Q: The target is a WW domain-containing protein from Pseudomonadota, possibly just one domain of it: MTTASSLPPAWNQAPTDFNWCAQDENGDWYWYSVPPEPSIGGGVWRSHSRHQQFACPGTPNPNWLYSLRTRP

The starting nanobody, numbered sequentially along its chain, is: DVQLVESGGGSVQAGGSLRLSCAASGKSIYGLAMGWFRQAPGKEREGVAAGASVLGLTYYADSVKGRFTVSLDNAENTVYLQMNSLKPEDTALYYCAAGQLFPEGHLDPEYYDYWGQGTQVTVSS

Here is the predicted structure of the unmutated complex.
Amino acid sequence: MTTASSLPPAWNQAPTDFNWCAQDENGDWYWYSVPPEPSIGGGVWRSHSRHQQFACPGTPNPNWLYSLRTRP
Amino acid sequence: DVQLVESGGGSVQAGGSLRLSCAASGKSIYGLAMGWFRQAPGKEREGVAAGASVLGLTYYADSVKGRFTVSLDNAENTVYLQMNSLKPEDTALYYCAAGQLFPEGHLDPEYYDYWGQGTQVTVSS
């Protein structure tokens, strides 16, 4: 069951050493082991594939640029 | 979980310059909104300048545009406020603040979760 799809994923689900997360414009959340960079025209956060891991789907977010978070 | 330590305040004659620093620890400033605020005696705290390093954006209060420059140094995890052409009305206690990124409210203190203890700036005529 996908609950609270607009909320960030829970940090206890993040892989070891993945201390960043961000939401793309389409709503998908990803974990990152290095700080990702935004692709403004593409609506996605960018990183090398070895530093990115899918977390969970979410609701499309026009404010995706403001979604970058660090592990508390 | 973010600690902010301001420095660089002091006394200066009108027309002078000061550079404030805010050293952050606990989290990278890359993922944060960073802001400078000030409060003069008897006045409400007001936003002065703010930046979001990851977005390459800066914001300024109208009263300081062209005189103050905020800059963010991700490598040093430090935020600066260069204050030029200082006026007596700039006299205030200056605070560094950090918060989550938001699409609005960049100079609104209610959007900021972490605060430094402040550094005094006094501009004499």

A: Every structure and every effect on binding described here is predicted by computation, not measured.

Q: How does the nanobody fare with Ser28→Leu/Tyr30→Gly/Leu57→Asp?

A: It ranks far lower, and no reliable complex emerges. In the starting design, our first template, CDR1's Ser28 rests on target Trp20. Tyr30 lies against target Trp20, Pro35 and Leu68 and hydrogen-bonds to the backbone of Pro36. Glycine can do neither job, a plausible cause, though the other mutations may contribute.

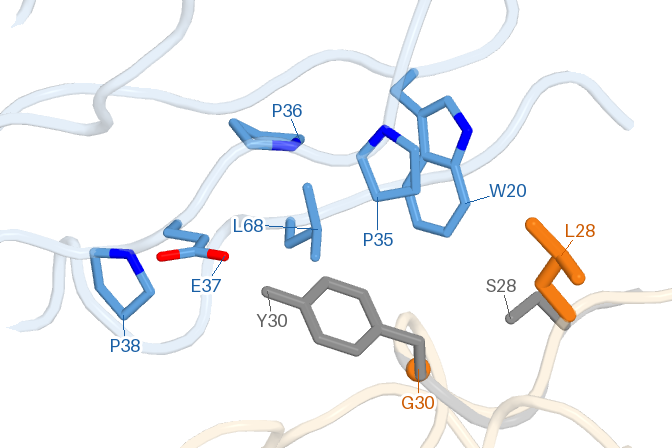
Tyr30→Gly/Ser28→Leu laid onto the template's pose near Trp20, Pro35 and Pro36, with old side chains gray, new ones orange and target residues blue. Only one of the repeated predictions is pictured each time, with dashes for its possible hydrogen bonds; only those that persist from model to model count as bonds in the text.

Q: What about Tyr30→Leu/Leu55→Ala?

A: This mutant is predicted to bind much worse, with no dependable pose. Leucine keeps position 30 hydrophobic but lacks the ring and hydroxyl. In CDR2, alanine probably falls short of target Leu65 and Tyr66, which Leu55 covers.

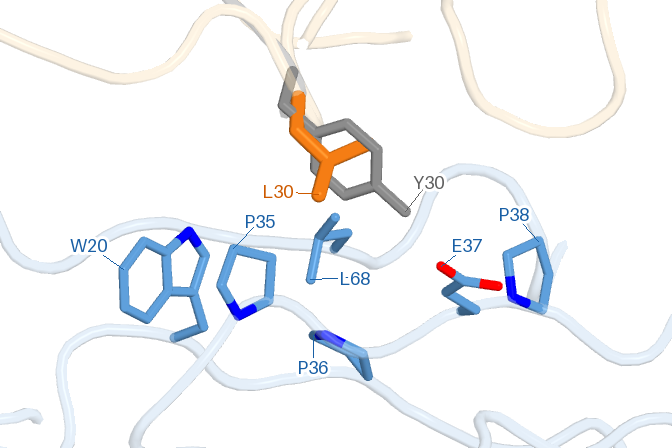
Tyr30→Leu beside target Trp20, Pro35, Pro36 and Leu68.

Q: And Phe102→Val/Tyr111→Glu, in CDR3?

A: The pair ranks better and becomes the template. Position 102 only grazes target Tyr66 before and after, and 111 makes no lasting contact either way, so the contacts don't explain the gain.

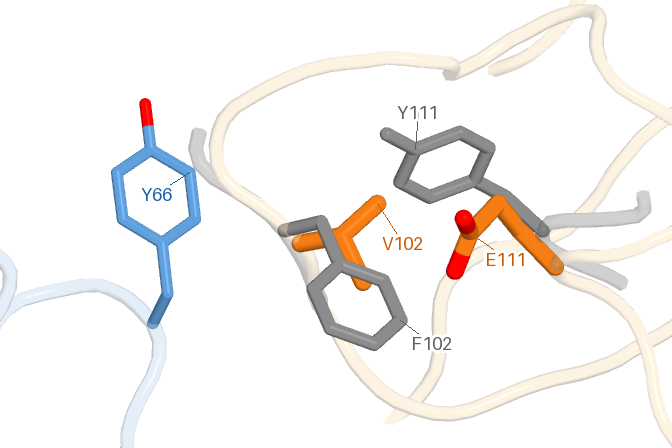
Phe102→Val/Tyr111→Glu, with target Tyr66.

Q: What does Gly31→Met/Gln100→Tyr/Pro103→Phe do?

A: It is predicted to be strongly deleterious, leaving the binding mode uncertain. The template's Gln100 lies along target Arg69 and hydrogen-bonds to it, Pro103 sits against target Asn63 and Tyr66, and Gly31 brushes target Trp20 and Leu68. All the replacements are larger, so crowding is possible.

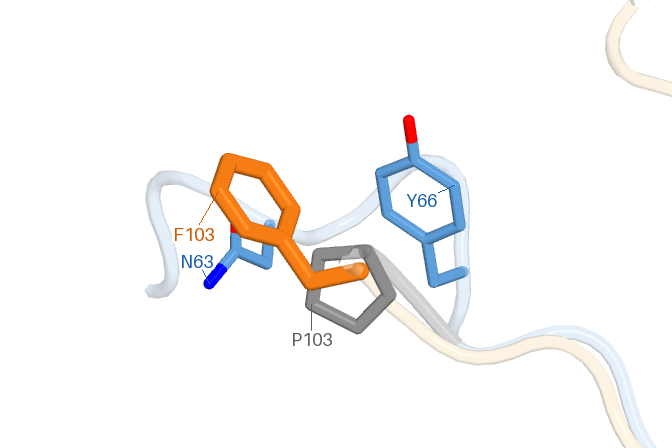
Pro103→Phe laid onto the template's pose by target Asn63 and Tyr66.

Q: How about Leu57→Trp/Val102→Trp?

A: The mutant ranks far worse and has no convincing placement. Leu57, in CDR2, has no stable contact in this template, and Val102 merely skims target Tyr66. Little contact is there to lose, so the bulky rings may instead clash or disturb the loops.

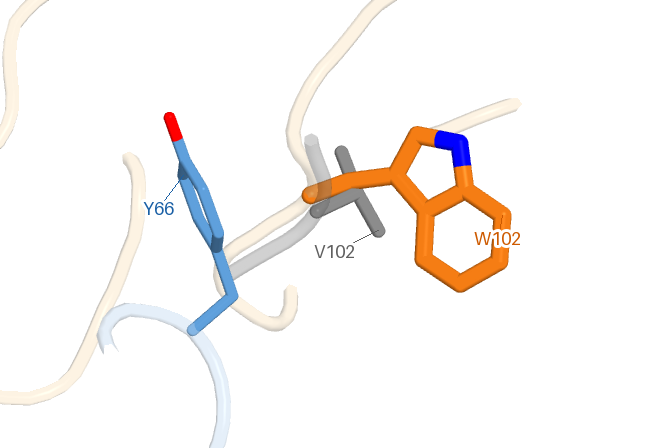
Val102→Trp near target Tyr66.

Q: What happens with Ser28→Gly/Tyr30→Leu/Leu55→Gly?

A: Predicted binding is much worse, and the pose is unreliable. The mutant gives up side chains that meet both the target's Trp20 patch and its Leu65 and Tyr66. The glycines may also loosen CDR1 and CDR2.

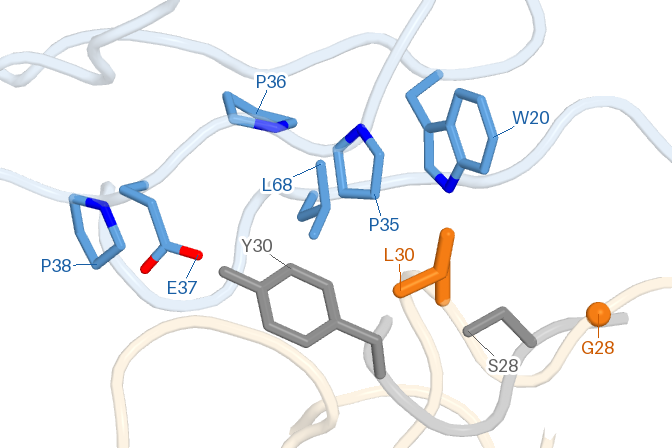
Tyr30→Leu/Ser28→Gly near target Trp20, Pro35 and Pro36.

Q: And Val54→Ala/Leu101→Gln?

A: That ranks lower, without a trustworthy complex. In the starting interface, CDR2's Val54 nestles against target Pro38, Trp45 and Leu68, and CDR3's Leu101 leans on target Tyr66. Shrinking one and making the other polar probably both sacrifice hydrophobic packing.

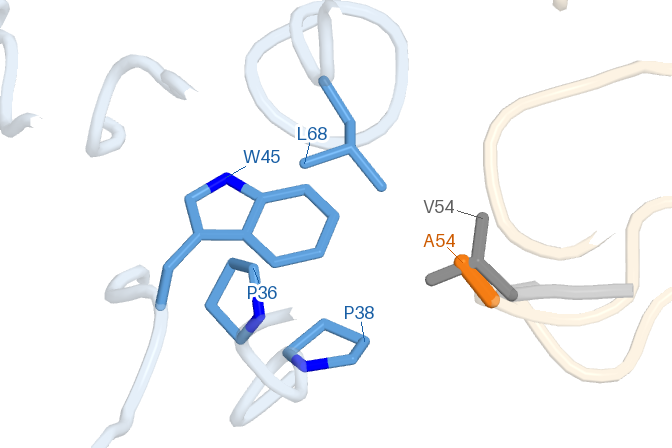
Val54→Ala by target Pro38, Trp45 and Leu68.

Q: Where does Lys27→Tyr/Tyr30→Glu/Leu55→Ile land?

A: It ranks far below the template, its pose unresolved. Lys27 only skirts target Thr70, Arg71 and Pro72. Glutamate at 30 would bring charge to a largely nonpolar patch, and isoleucine branches nearer the backbone than Leu55, perhaps spoiling the fit against target Leu65 and Tyr66.

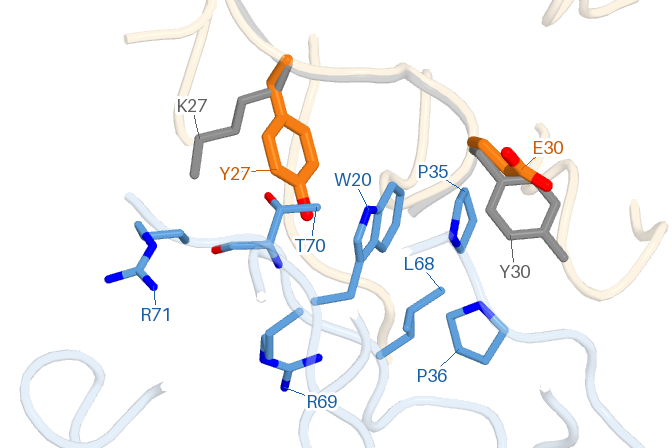
Tyr30→Glu/Lys27→Tyr laid onto the template's pose near target Trp20, Pro35 and Thr70.

Q: What about Lys27→Thr/Tyr30→Gln/Gly31→Trp?

A: These are predicted to be highly deleterious together, and no clear pose results. Glutamine can donate a hydrogen bond but cannot copy Tyr30's broad face against target Trp20 and Pro35. Tryptophan may also need room that Gly31's site lacks.

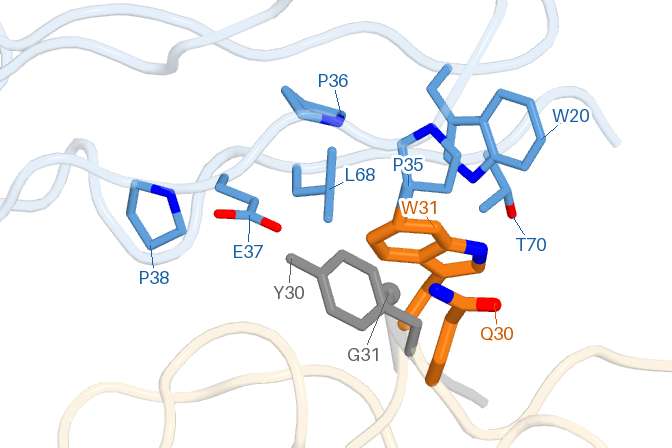
Tyr30→Gln/Gly31→Trp near target Trp20, Pro35 and Leu68.

Q: And Val102→Pro/Glu111→Tyr?

A: The pair is predicted to bind worse, with the placement in doubt. Val102 hardly meets target Tyr66 and Glu111 has no regular partner, so contacts offer little explanation. Proline might strain CDR3, but the return of Tyr111 could matter too.

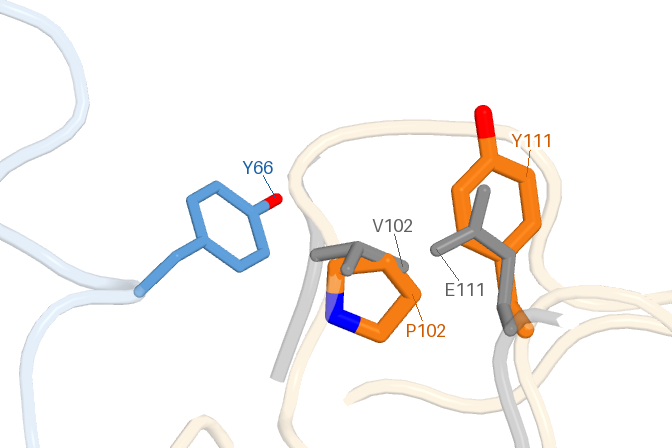
Val102→Pro/Glu111→Tyr, with target Tyr66.

Q: How does Lys27→Arg/Tyr30→Val/Gly31→His do?

A: It ranks much lower and yields no credible complex. Arginine preserves the charge at 27, but valine's short side chain cannot replace Tyr30's packing or its bond to target Pro36. Histidine adds bulk near target Trp20 and Leu68.

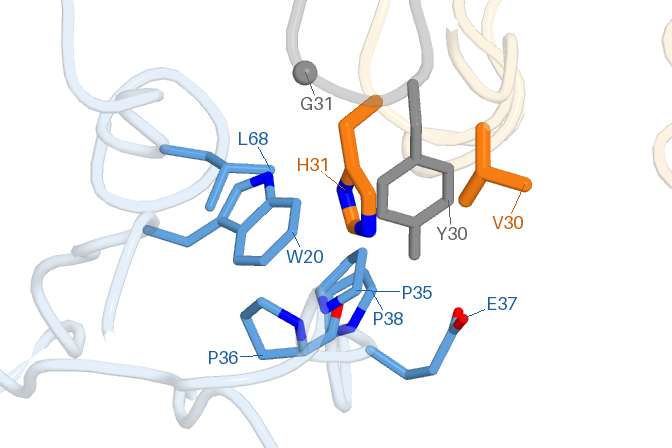
Tyr30→Val/Gly31→His near target Trp20, Pro36 and Leu68.

Q: What comes of Ala33→Leu/Val102→Phe?

A: The mutant ranks far worse, lacking a settled pose. CDR1's Ala33 has no persistent target contact, and Val102 is marginal to target Tyr66. The starting design accommodates Phe102, so leucine may upset the nanobody's own packing, though it isn't tested alone.

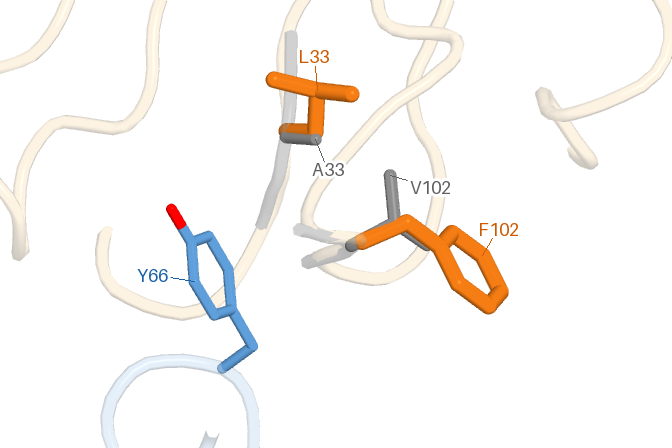
Val102→Phe/Ala33→Leu, with target Tyr66.

Q: And Tyr30→Ile/Pro103→Lys?

A: This is predicted to be deleterious, and the binding mode is unclear. Isoleucine lacks the hydroxyl to reach target Pro36, while flexible, charged lysine replaces the rigid ring resting on target Asn63 and Tyr66. Either could be responsible.

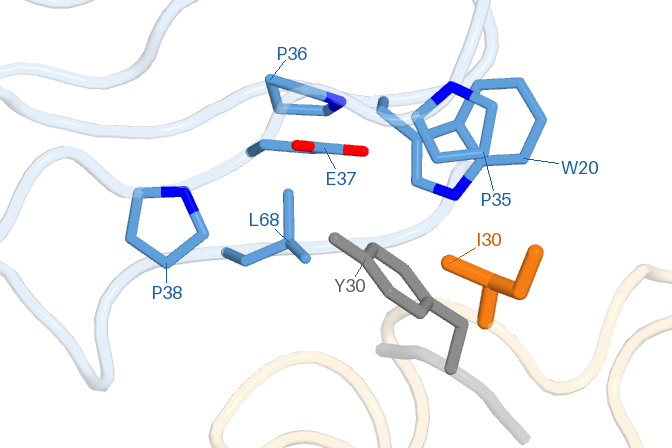
Tyr30→Ile near target Trp20, Pro35 and Pro36.

Q: What about Ala52→Ile/Leu57→Arg, in CDR2?

A: This mutant is predicted to bind far better, and it takes over as template. Neither old residue holds a steady contact. Now Ile52 presses against target Tyr66 and Arg57 hydrogen-bonds to it. Tyrosine offers both a nonpolar ring and polar groups, so the pairing makes chemical sense, although each mutation's share is unknown.

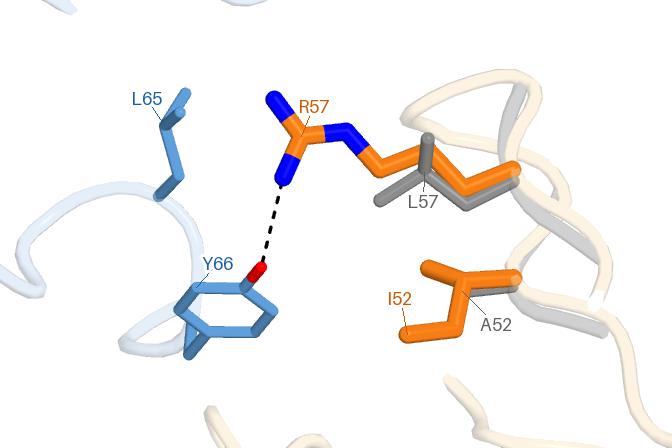
Leu57→Arg/Ala52→Ile beside target Leu65 and Tyr66.

Q: How does Ser28→Thr/Tyr59→Phe/Asp108→Lys compare?

A: It ranks higher and is carried forward. Thr28 rests on target Trp20 as serine does, with an extra methyl group. In CDR2, position 59 still just grazes target Tyr66, and CDR3's 108 stays without a steady partner. The backbone of the nanobody's Leu101 gains a hydrogen bond to target Arg69, perhaps through a small loop shift that can't be assigned to one mutation.

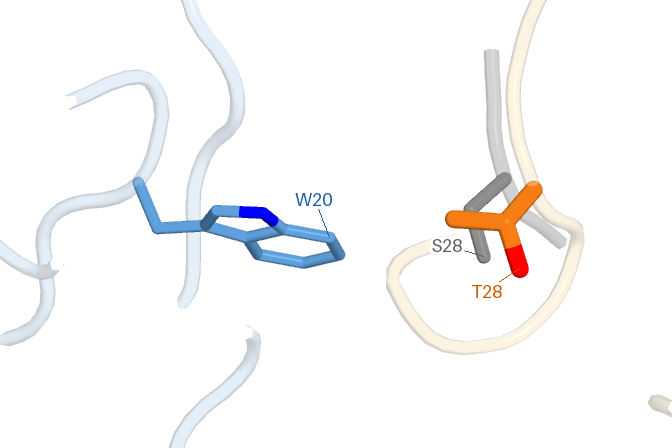
Ser28→Thr against target Trp20.

Q: And Lys27→Tyr/Gly31→Trp?

A: The pair ranks much worse, with no reliable pose. In this template Lys27 hydrogen-bonds to target Thr70, a bond tyrosine may not preserve. Tryptophan at 31 could crowd target Trp20 and Leu68, even with Tyr30 retained.

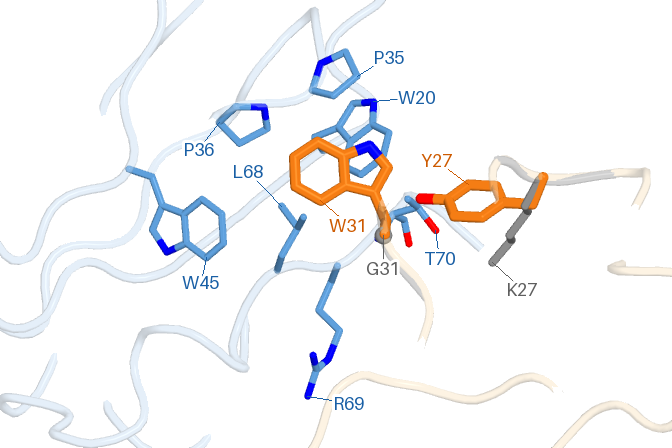
Gly31→Trp/Lys27→Tyr laid onto the template's pose near target Trp20, Leu68 and Thr70.

Q: What does Leu55→Ser/Leu101→Phe do?

A: It is predicted to bind far worse, and its placement is uncertain. Small, polar serine probably loses Leu55's packing on target Leu65 and Tyr66. Phenylalanine may fit Tyr66 less well than Leu101, or displace the backbone that bonds to target Arg69.

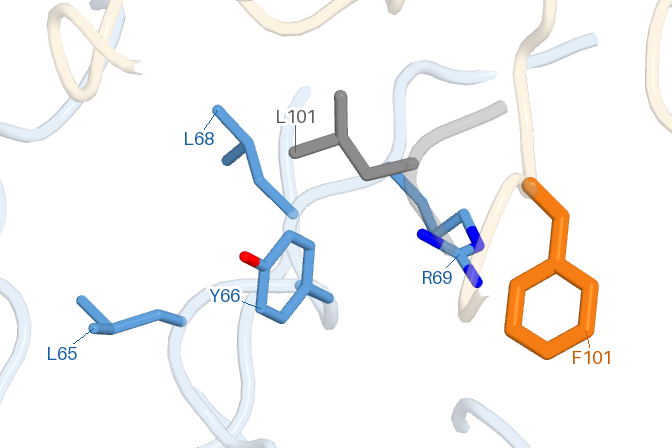
Leu101→Phe laid onto the template's pose near target Tyr66 and Arg69.

Q: Which design is best overall?

A: The one combining Phe102→Val/Tyr111→Glu, Ala52→Ile/Leu57→Arg and Ser28→Thr/Tyr59→Phe/Asp108→Lys. It ranks far higher than the start, and its interface is modelled with confidence: DVQLVESGGGSVQAGGSLRLSCAASGKTIYGLAMGWFRQAPGKEREGVAAGISVLGRTFYADSVKGRFTVSLDNAENTVYLQMNSLKPEDTALYYCAAGQLVPEGHLKPEEYDYWGQGTQVTVSS

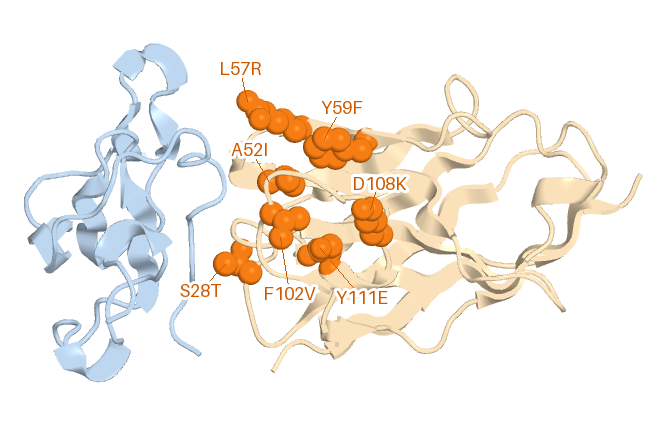
The final complex, with the target pale blue, the nanobody pale orange and side chains that differ from the start as orange spheres.

Q: What does this target want from a binder?

A: The predictions favor surrounding target Tyr66 with aliphatic side chains, namely the nanobody's Ile52, Leu55, Leu101 and Pro103, plus a long hydrogen-bond donor, Arg57. On the other patch they favor Tyr30, its ring against target Trp20 and Pro35 and its hydroxyl available to the Pro36 backbone, with a small residue such as threonine at 28. The nanobody's Val54 supplies compact hydrophobic contact with target Trp45 and Leu68. At the polar edge, its Lys27 bonds to target Thr70, while Gln100 and the Leu101 backbone engage target Arg69.

They disfavor nonaromatic replacements for Tyr30, swapping out Leu55, bulk at Gly31, and small or polar substitutes for the hydrophobic contacts. Every mutant carries several mutations, so these preferences are inferred from combinations.